The target was a putative Se/S carrier protein-like domain-containing protein from Oscillospiraceae, or possibly one domain of it.

Target sequence: MNEILFIARSVTHAQRMVRALEQCGIRSVLFRAPAGLTGGGCSYAVKVRGQRRQEAQTCLQTAGLTPLGIYERTDSGWQEAGT

Starting design, a 94-residue minibinder: NNAKDMTPGELEAMIEKLLEAVVPMLAELPRALAERAAREGTETEEQAADSIEAAAIELGRANFRLMDQFQRGEITAEQFLRKMGEELQRLINQ

Predicted starting complex, target first:
């Protein structure tokens, strides 16, 4: 499974997501998304293994930390994924 | 600056600034370790990936611990950044 990005509103939103995921037992890291990925300048995100995508989405929803978007790593770069 | 001497708005702005400084450290660690592993050639790809992942987890936990200490007023913003840099260097050099 490829890597997943959960797009955050800000770096502090991203850190709250990382903390919540750790409390759910899901490894993640603060990540600076490539320029232009979300249609603006730099975006902050949380990177997780794709194997844990569903668990991570549930963890974040329960914590009230819904991401702005979800991207999946592919051979051609980051592609927007379903929610 | 100490968090105890900040308004809530000043504290939130400082937290954001500190986290923005941490993000490149989190990116630098796997890059530096991957470069060392390639240069030295003493580990398999799997061993290097495992070592890099373990180090990344340690740095992430240091960020949580140090940010909590900063917010509690136990360390200053300058001490937070210095300690994060020290942890990054320790993990790169181990």
């Amino acid at each position: 499974m490829n890597e997943i990005l959960f797009i955050a509103r800000s770096v502090t939103h991203a850190q709250r997501m990382v903390r919540a995921l750790e409390q759910c037992g899901i490894r993640s890291v603060l990540f600076r998304a490539p320029a232009g990925l979300t249609g603006g300048g730099c975006s902050y995100a949380v990177k997780v293994r794709g194997q844990r995508r569903q668990e991570a989405q549930t963890c974040l929803q329960t914590a009230g930390l819904t991401p702005l978007g979800i991207y999946e790593r592919t051979d051609s770069g980051w592609q927007e994924a379903g929610t | 600056n100490n968090a105890k001497d900040m308004t809530p708005g000043e504290l939130e702005a400082m937290i954001e600034k500190l986290l923005e400084a941490v993000v490149p450290m989190l990116a630098e660690l796997p890059r530096a370790l991957a470069e060392r592993a390639a240069r030295e050639g003493t580990e398999t790809e799997e061993q290097a990936a495992d070592s890099i992942e373990a180090a990344a987890i340690e740095l992430g936990r240091a960020n949580f611990r140090l940010m909590d200490q900063f917010q509690r007023g136990e360390i200053t913003a300058e001490q937070f950044l210095r300690k994060m840099g020290e942890e990054l260097q320790r993990l790169i050099n181990q």

The target's site spanned a helical face, from Val11 to Glu22, and neighbouring strands and a loop. It combined hydrophobic residues such as Val29 and Leu30 with the positively charged Arg19, Arg27 and Arg49. The binder faced it with helices 1 and 2.

All structures and outcomes were computed, not measured, with each effect judged by comparing predicted interfaces.

## Trial 1: Ile15→Gln/Ile57→Trp/Asn63→Thr

In the binder, Ile57 rested against target Arg27, while Ile15 grazed target Thr12 and Asn63 grazed target Gln15 and Leu30. The variant was predicted to bind far worse than the start. It had no reliable pose, so contacts could not identify the responsible mutation.

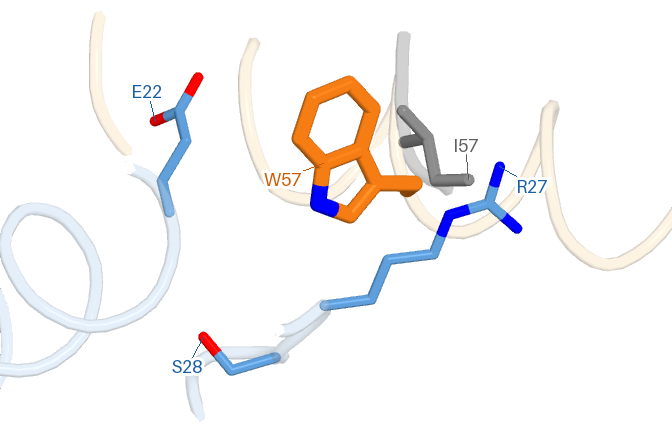
Ile57→Trp, with the old side chain gray, the new one orange, and target Glu22, Arg27 and Ser28 blue. In every panel, a dashed line is a polar contact in that particular model; the text follows the consensus of the predictions, so the two can differ.

## Trial 2: Leu26→Ile/Ala54→Asp/Glu86→Arg

Leu26 in helix 1 lay against target Val29 and Leu30; Ala54 in helix 2 and Glu86 in helix 3 had no lasting contact. Predicted to bind better, this became the best design so far. Ile26 kept target Leu30, Asp54 formed a salt bridge with target Arg27, and Arg86 stayed off the interface. The charge pair plausibly helped, although it was not tested alone.

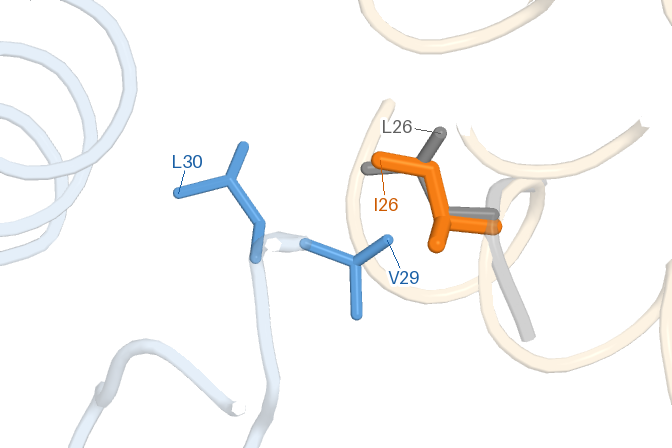
Leu26→Ile beside target Val29 and Leu30.

## Trial 3: Asn63→Gln

Asn63 in helix 2 only brushed target Gln15 and Leu30. With glutamine, the design was predicted to bind far worse and could not be placed confidently. Glutamine carries the same amide one methylene farther out, which suggested that length mattered here.

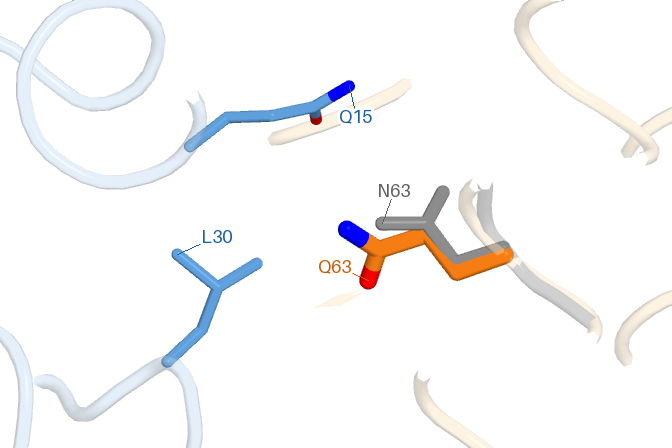
Asn63→Gln laid onto the earlier design's pose, with target Gln15 and Leu30.

## Trial 4: Ala56→Tyr

Ala56 in helix 2 lightly touched target Val29. Predicted binding worsened. Tyrosine did pack against that valine, but its ring may have been too bulky for the surrounding surfaces to settle together.

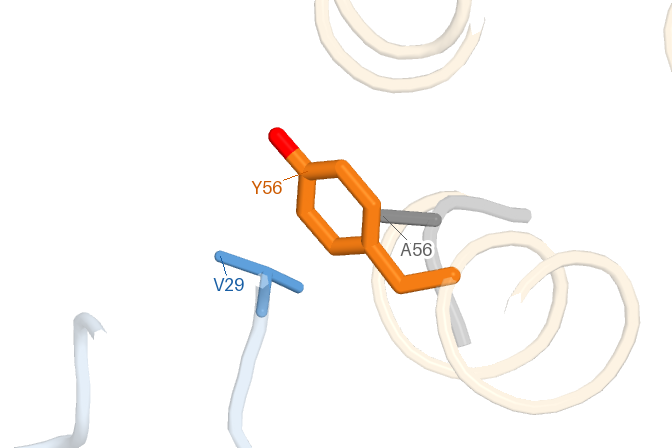
Ala56→Tyr beside target Val29.

## Trial 5: Met67→Asn/Asp68→Tyr

In helix 2, Met67 had no regular partner, and Asp68 formed a salt bridge with target Arg19. This pair of mutations was predicted to make binding far worse. No dependable pose emerged to explain why or to separate their effects.

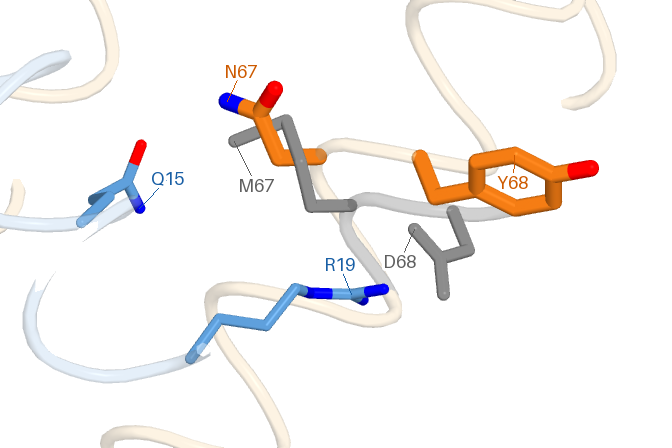
Met67→Asn/Asp68→Tyr with target Gln15 and Arg19.

## Trial 6: Ile26→Trp/Asp54→Trp/Ile57→Asp

Ile26 touched target Leu30, while target Arg27 paired with binder Asp54 and leaned on binder Ile57. The result was far worse predicted binding, with an uncertain pose. Added bulk, a lost charge pair or lost hydrophobic packing could each have contributed.

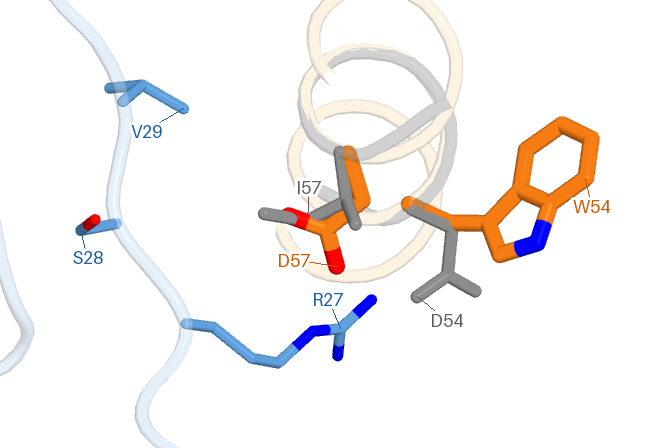
Asp54→Trp/Ile57→Asp laid onto the earlier design's pose, with target Arg27, Ser28 and Val29.

## Trial 7: Ile26→Met/Asp54→Phe

Ile26 sat against target Leu30, and Asp54 bridged to target Arg27. The variant was predicted to bind worse. Met26 met target Val29 instead, and Phe54 found no stable partner. This fitted a useful role for the salt bridge, though the shifted packing might also have mattered.

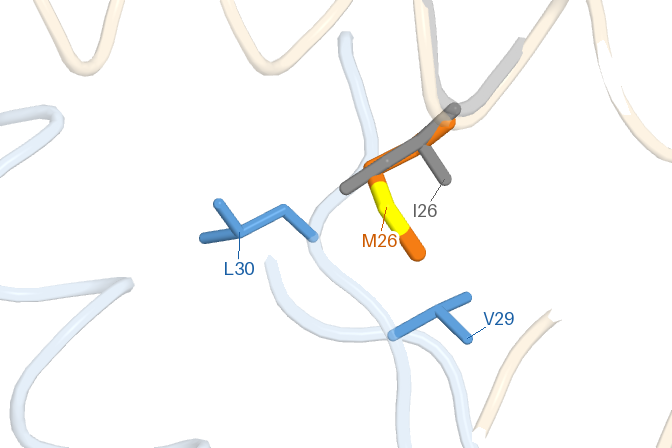
Ile26→Met beside target Val29 and Leu30.

## Trial 8: Asp50→Glu/Gly60→Gln

In helix 2, Asp50 paired with target Arg49, while Gly60 made no persistent contact. The design was predicted to bind better, and both mutations were carried forward. Glu50 only grazed target Arg27 and Arg49, but Gln60 packed against target Val29 and hydrogen-bonded to the backbone of target Ser28 and Leu30.

Binder Ala56 and Arg61 gained packing on target Val29 and Glu22, respectively, while binder Phe64 lost target Glu22 and a backbone hydrogen bond to target Arg19. An amide can satisfy exposed backbone groups, making Gln60 the likelier contributor, though it was not isolated.

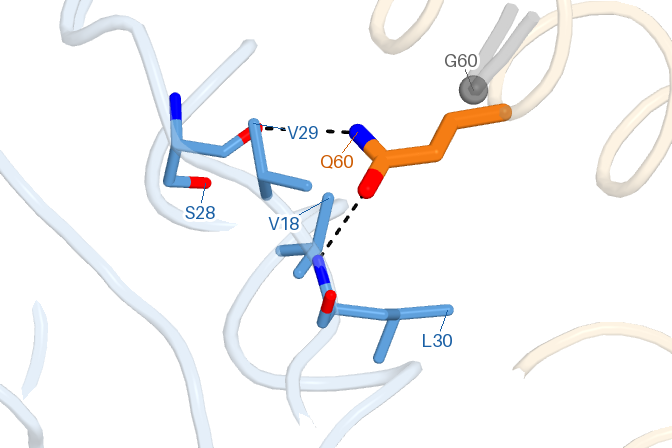
Gly60→Gln with target Val18, Ser28, Val29 and Leu30.

## Trial 9: Arg61→His

Arg61 in helix 2 lay against target Glu22 and formed a salt bridge with it. Histidine made predicted binding worse. It kept the packing and offered a hydrogen bond instead, while binder Phe64 regained its backbone bond to target Arg19. The shorter, stiffer side chain may have met the glutamate less comfortably.

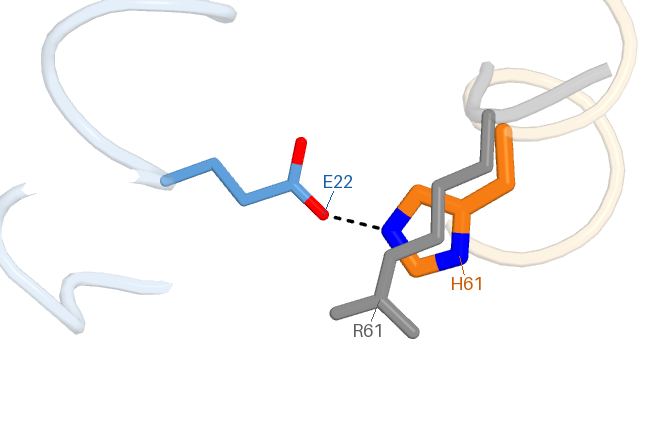
Arg61→His beside target Glu22.

## Trial 10: Glu53→Asp

Glu53 in helix 2 packed against target Arg27 and formed salt bridges with it and target Arg49. The aspartate variant was predicted to bind worse. Asp53 scarcely reached either arginine, and binder Ala56 lost its packing on target Val29. With charge unchanged, reach was the likely problem.

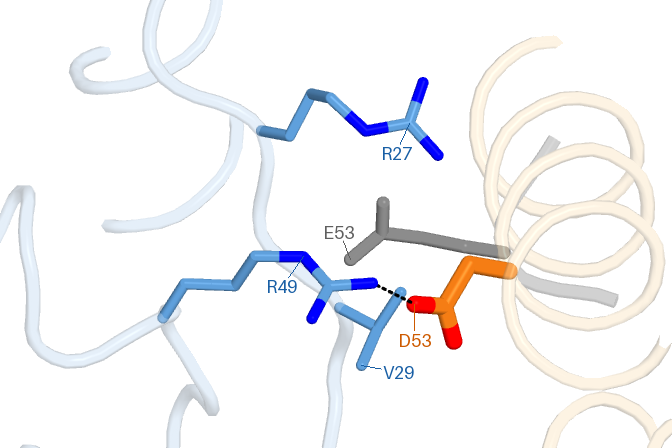
Glu53→Asp with target Arg27, Val29 and Arg49.

## Trial 11: Glu20→Trp/Asp68→Tyr

Glu20 in helix 1 rested on target Tyr44, and Asp68 paired with target Arg19. Binding was predicted to be far worse. Trp20 touched target Cys42 and Tyr44, while Tyr68 had no steady partner. Crowding by tryptophan was one possibility, but tyrosine could also have been costly.

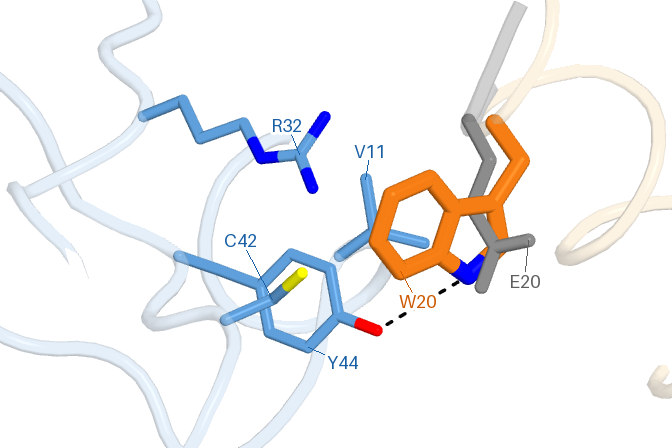
Glu20→Trp with target Val11, Arg32, Cys42 and Tyr44.

## Trial 12: Ile15→Gln/Asp68→Trp

Ile15 in helix 1 skimmed target Thr12, and Asp68 bridged to target Arg19. Predicted binding stayed about the same, and neither mutation was kept. Neither new residue held a contact, and binder Arg61 lost its packing on target Glu22. The Asp68 salt bridge thus seemed dispensable, and its loss alone probably did not explain trials 5 and 11.

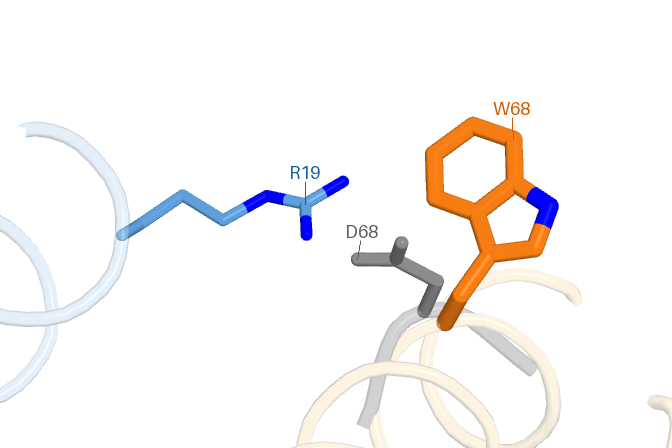
Asp68→Trp with target Arg19.

## Trial 13: Glu16→Asp/Phe64→Asn

Glu16 in helix 1 touched target Val11, and Phe64 in helix 2 covered target Gln15, Val18 and Arg19. This design was predicted to bind far worse. Asp16 only grazed target Val11 and Thr12; Asn64 hydrogen-bonded to target Gln15 and kept Arg19 but lost Val18. A polar bond apparently could not offset the packing lost across both positions.

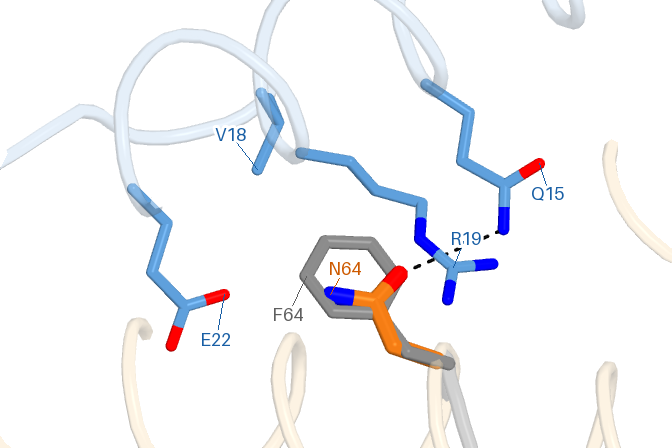
Phe64→Asn with target Gln15, Val18, Arg19 and Glu22.

## Trial 14: Pro30→Lys

Pro30 in helix 1 had no consistent target contact. The lysine variant was predicted to bind better and became the best design so far. Lys30 sat near target Lys47, a like charge that did not explain the gain. However, binder Gln60 now packed against target Val18, and binder Phe64 against target Glu22. Proline disrupts helical hydrogen bonding, so removing it may have let the binder settle more favorably.

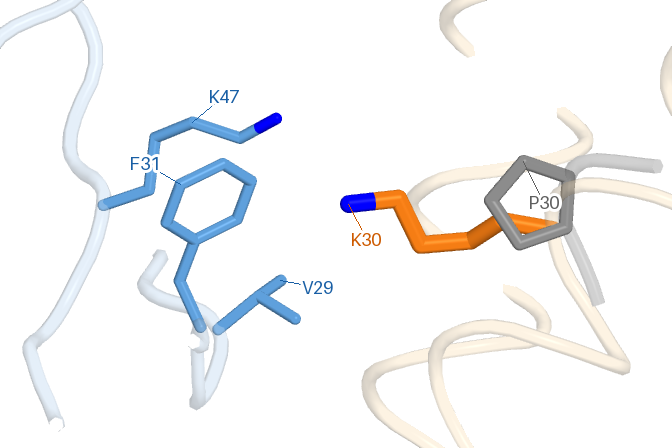
Pro30→Lys with target Val29, Phe31 and Lys47.

## Trial 15: Leu19→Ile/Phe64→Leu

Leu19 in helix 1 nestled against target Val11, Thr12 and Gln15, while Phe64 spanned target Gln15, Val18, Arg19 and Glu22. The prediction was for worse binding. Ile19 lost target Thr12, and Leu64 lost target Gln15 and Val18. Binder Ile57 gained target Ser28, but binder Glu20, Val23 and Glu53 each lost some packing. Shape seemed to matter beyond hydrophobicity alone.

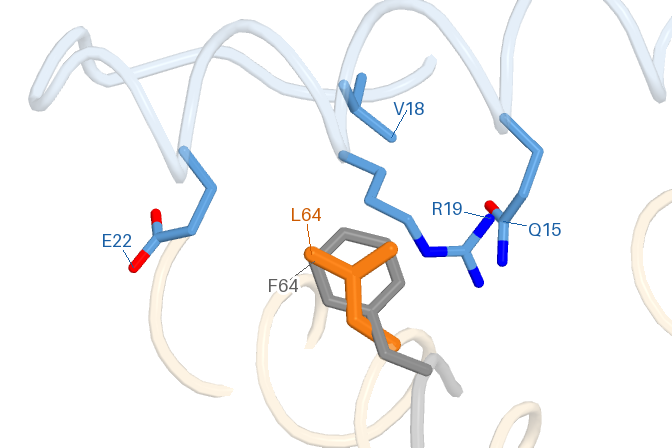
Phe64→Leu with target Gln15, Val18, Arg19 and Glu22.

## Trial 16: Leu19→Ser/Ile26→Pro/Arg61→Asn

Leu19 contacted target Val11, Thr12 and Gln15, Ile26 met target Leu30, and Arg61 paired with target Glu22. The variant was predicted to bind far worse. Ser19 kept target Val11 and hydrogen-bonded to target Gln15, but Pro26 and Asn61 hardly reached their partners. Binder Val23, Ala56 and Ile57 lost packing, although binder Glu20 gained a hydrogen bond to target Tyr44. Smaller side chains and a proline within the helix may have loosened the interface.

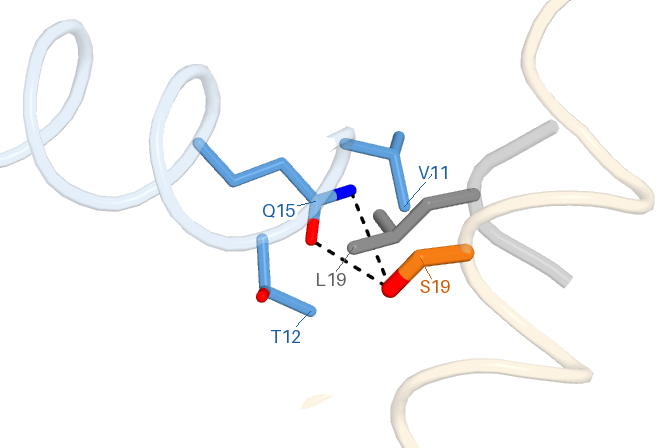
Leu19→Ser with target Val11, Thr12 and Gln15.

## Trial 17: Glu20→Ala

Glu20 lay against target Tyr44. Alanine left predicted binding essentially unchanged and was not adopted. It merely brushed target Val11 and Tyr44, suggesting that the glutamate's packing had contributed little.

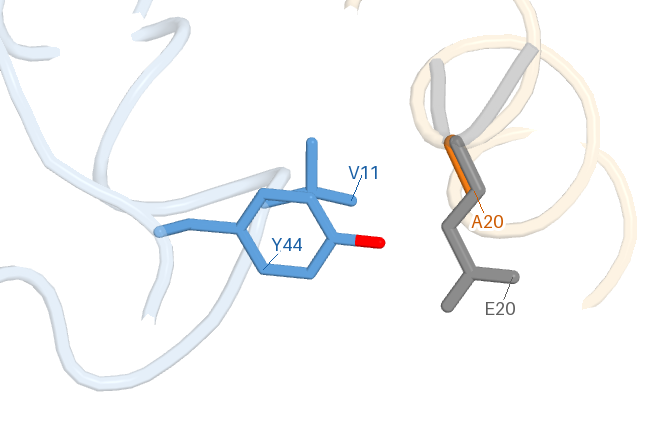
Glu20→Ala beside target Val11 and Tyr44.

## Trial 18: Leu19→Met/Val23→Leu/Glu53→Gln

Leu19 touched target Val11, Thr12 and Gln15; Val23, a turn along helix 1, touched target Leu30, Arg32 and Tyr44; Glu53 bridged target Arg27 and Arg49. Together, the mutations made predicted binding far worse. Met19 lost target Thr12, Leu23 traded target Arg32 for Val11, and Gln53 only grazed target Arg27 and Val29.

Binder Glu20 gained polar contacts with target Arg32 and Tyr44, but binder Gln60 and Phe64 lost some packing. Losing the Glu53 salt bridges was a plausible cause, as in trial 10, though the other mutations could have shared it.

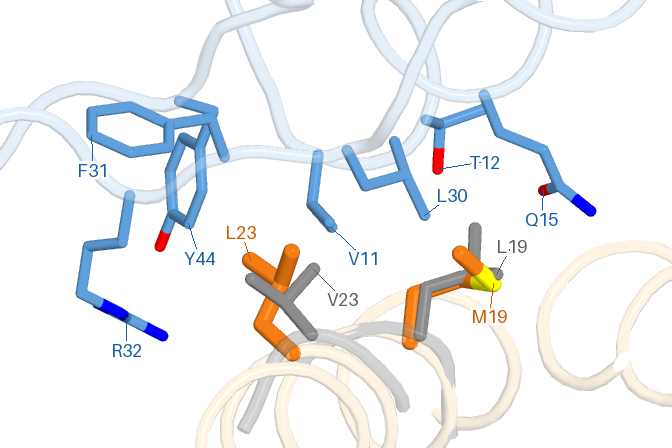
Leu19→Met/Val23→Leu with target Val11, Thr12, Gln15, Leu30, Phe31, Arg32 and Tyr44.

## Trial 19: Arg61→Gln

Arg61 packed against and formed a salt bridge with target Glu22. The variant was predicted to bind about equally well, and arginine stayed. Gln61 hydrogen-bonded to the same glutamate. Set beside histidine's result, this suggested that a long, flexible polar side chain mattered more than positive charge.

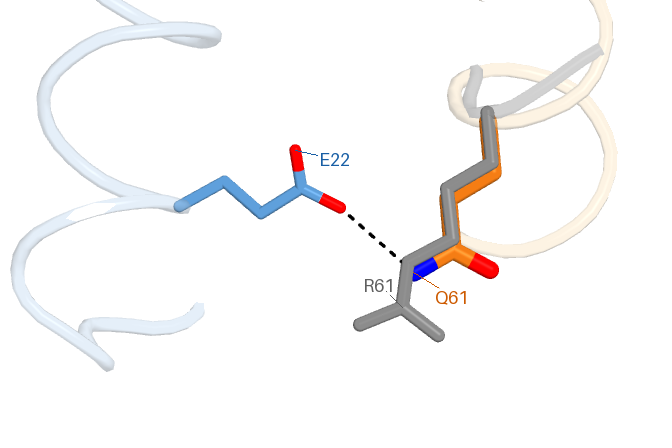
Arg61→Gln beside target Glu22.

## The resulting design

The overall best came from trial 14 and carried Leu26→Ile/Pro30→Lys/Asp50→Glu/Ala54→Asp/Gly60→Gln/Glu86→Arg. It was predicted to bind far better than the start. In its confidently modelled interface, binder Glu50 formed salt bridges with target Arg27 and Arg49, and binder Asn63 hydrogen-bonded to target Gln15.

Final sequence: NNAKDMTPGELEAMIEKLLEAVVPMIAELKRALAERAAREGTETEEQAAESIEDAAIELQRANFRLMDQFQRGEITAEQFLRKMGRELQRLINQ

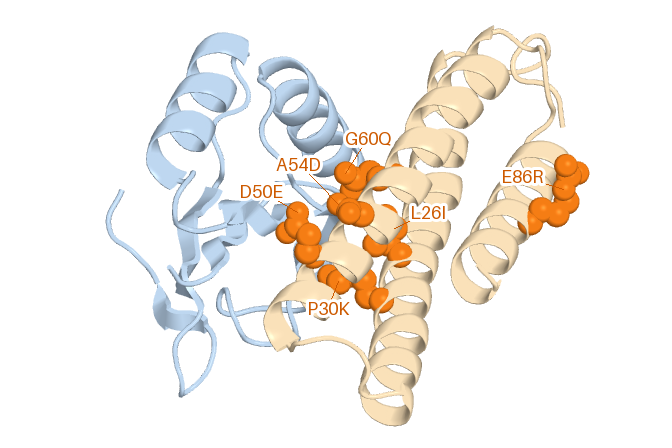
The whole final complex, with the target pale blue, the binder pale orange, and side chains differing from the start as orange spheres.

## What the target wanted

The predictions favored closely fitted hydrophobic side chains: binder Leu19 and Phe64 against the target's helix, and binder Val23 and Ile26 against its strands. Around target Arg27 and Arg49, they favored acids at binder positions 50, 53 and 54, with the clearest evidence for glutamate's reach at 53. They also favored binder Gln60 facing the target backbone, asparagine at 63, lysine over proline at 30, and a long polar residue at 61 for target Glu22. Several preferences rested on combined mutations, while binder Glu20 and Asp68 appeared replaceable by some residues.

The predictions disfavored tyrosine's bulk at binder position 56, histidine at 61, a longer amide at 63 and a shorter acid at 53. They also went against every combination that replaced binder Leu19, Ile57 or Phe64, even where the substitutions looked chemically conservative.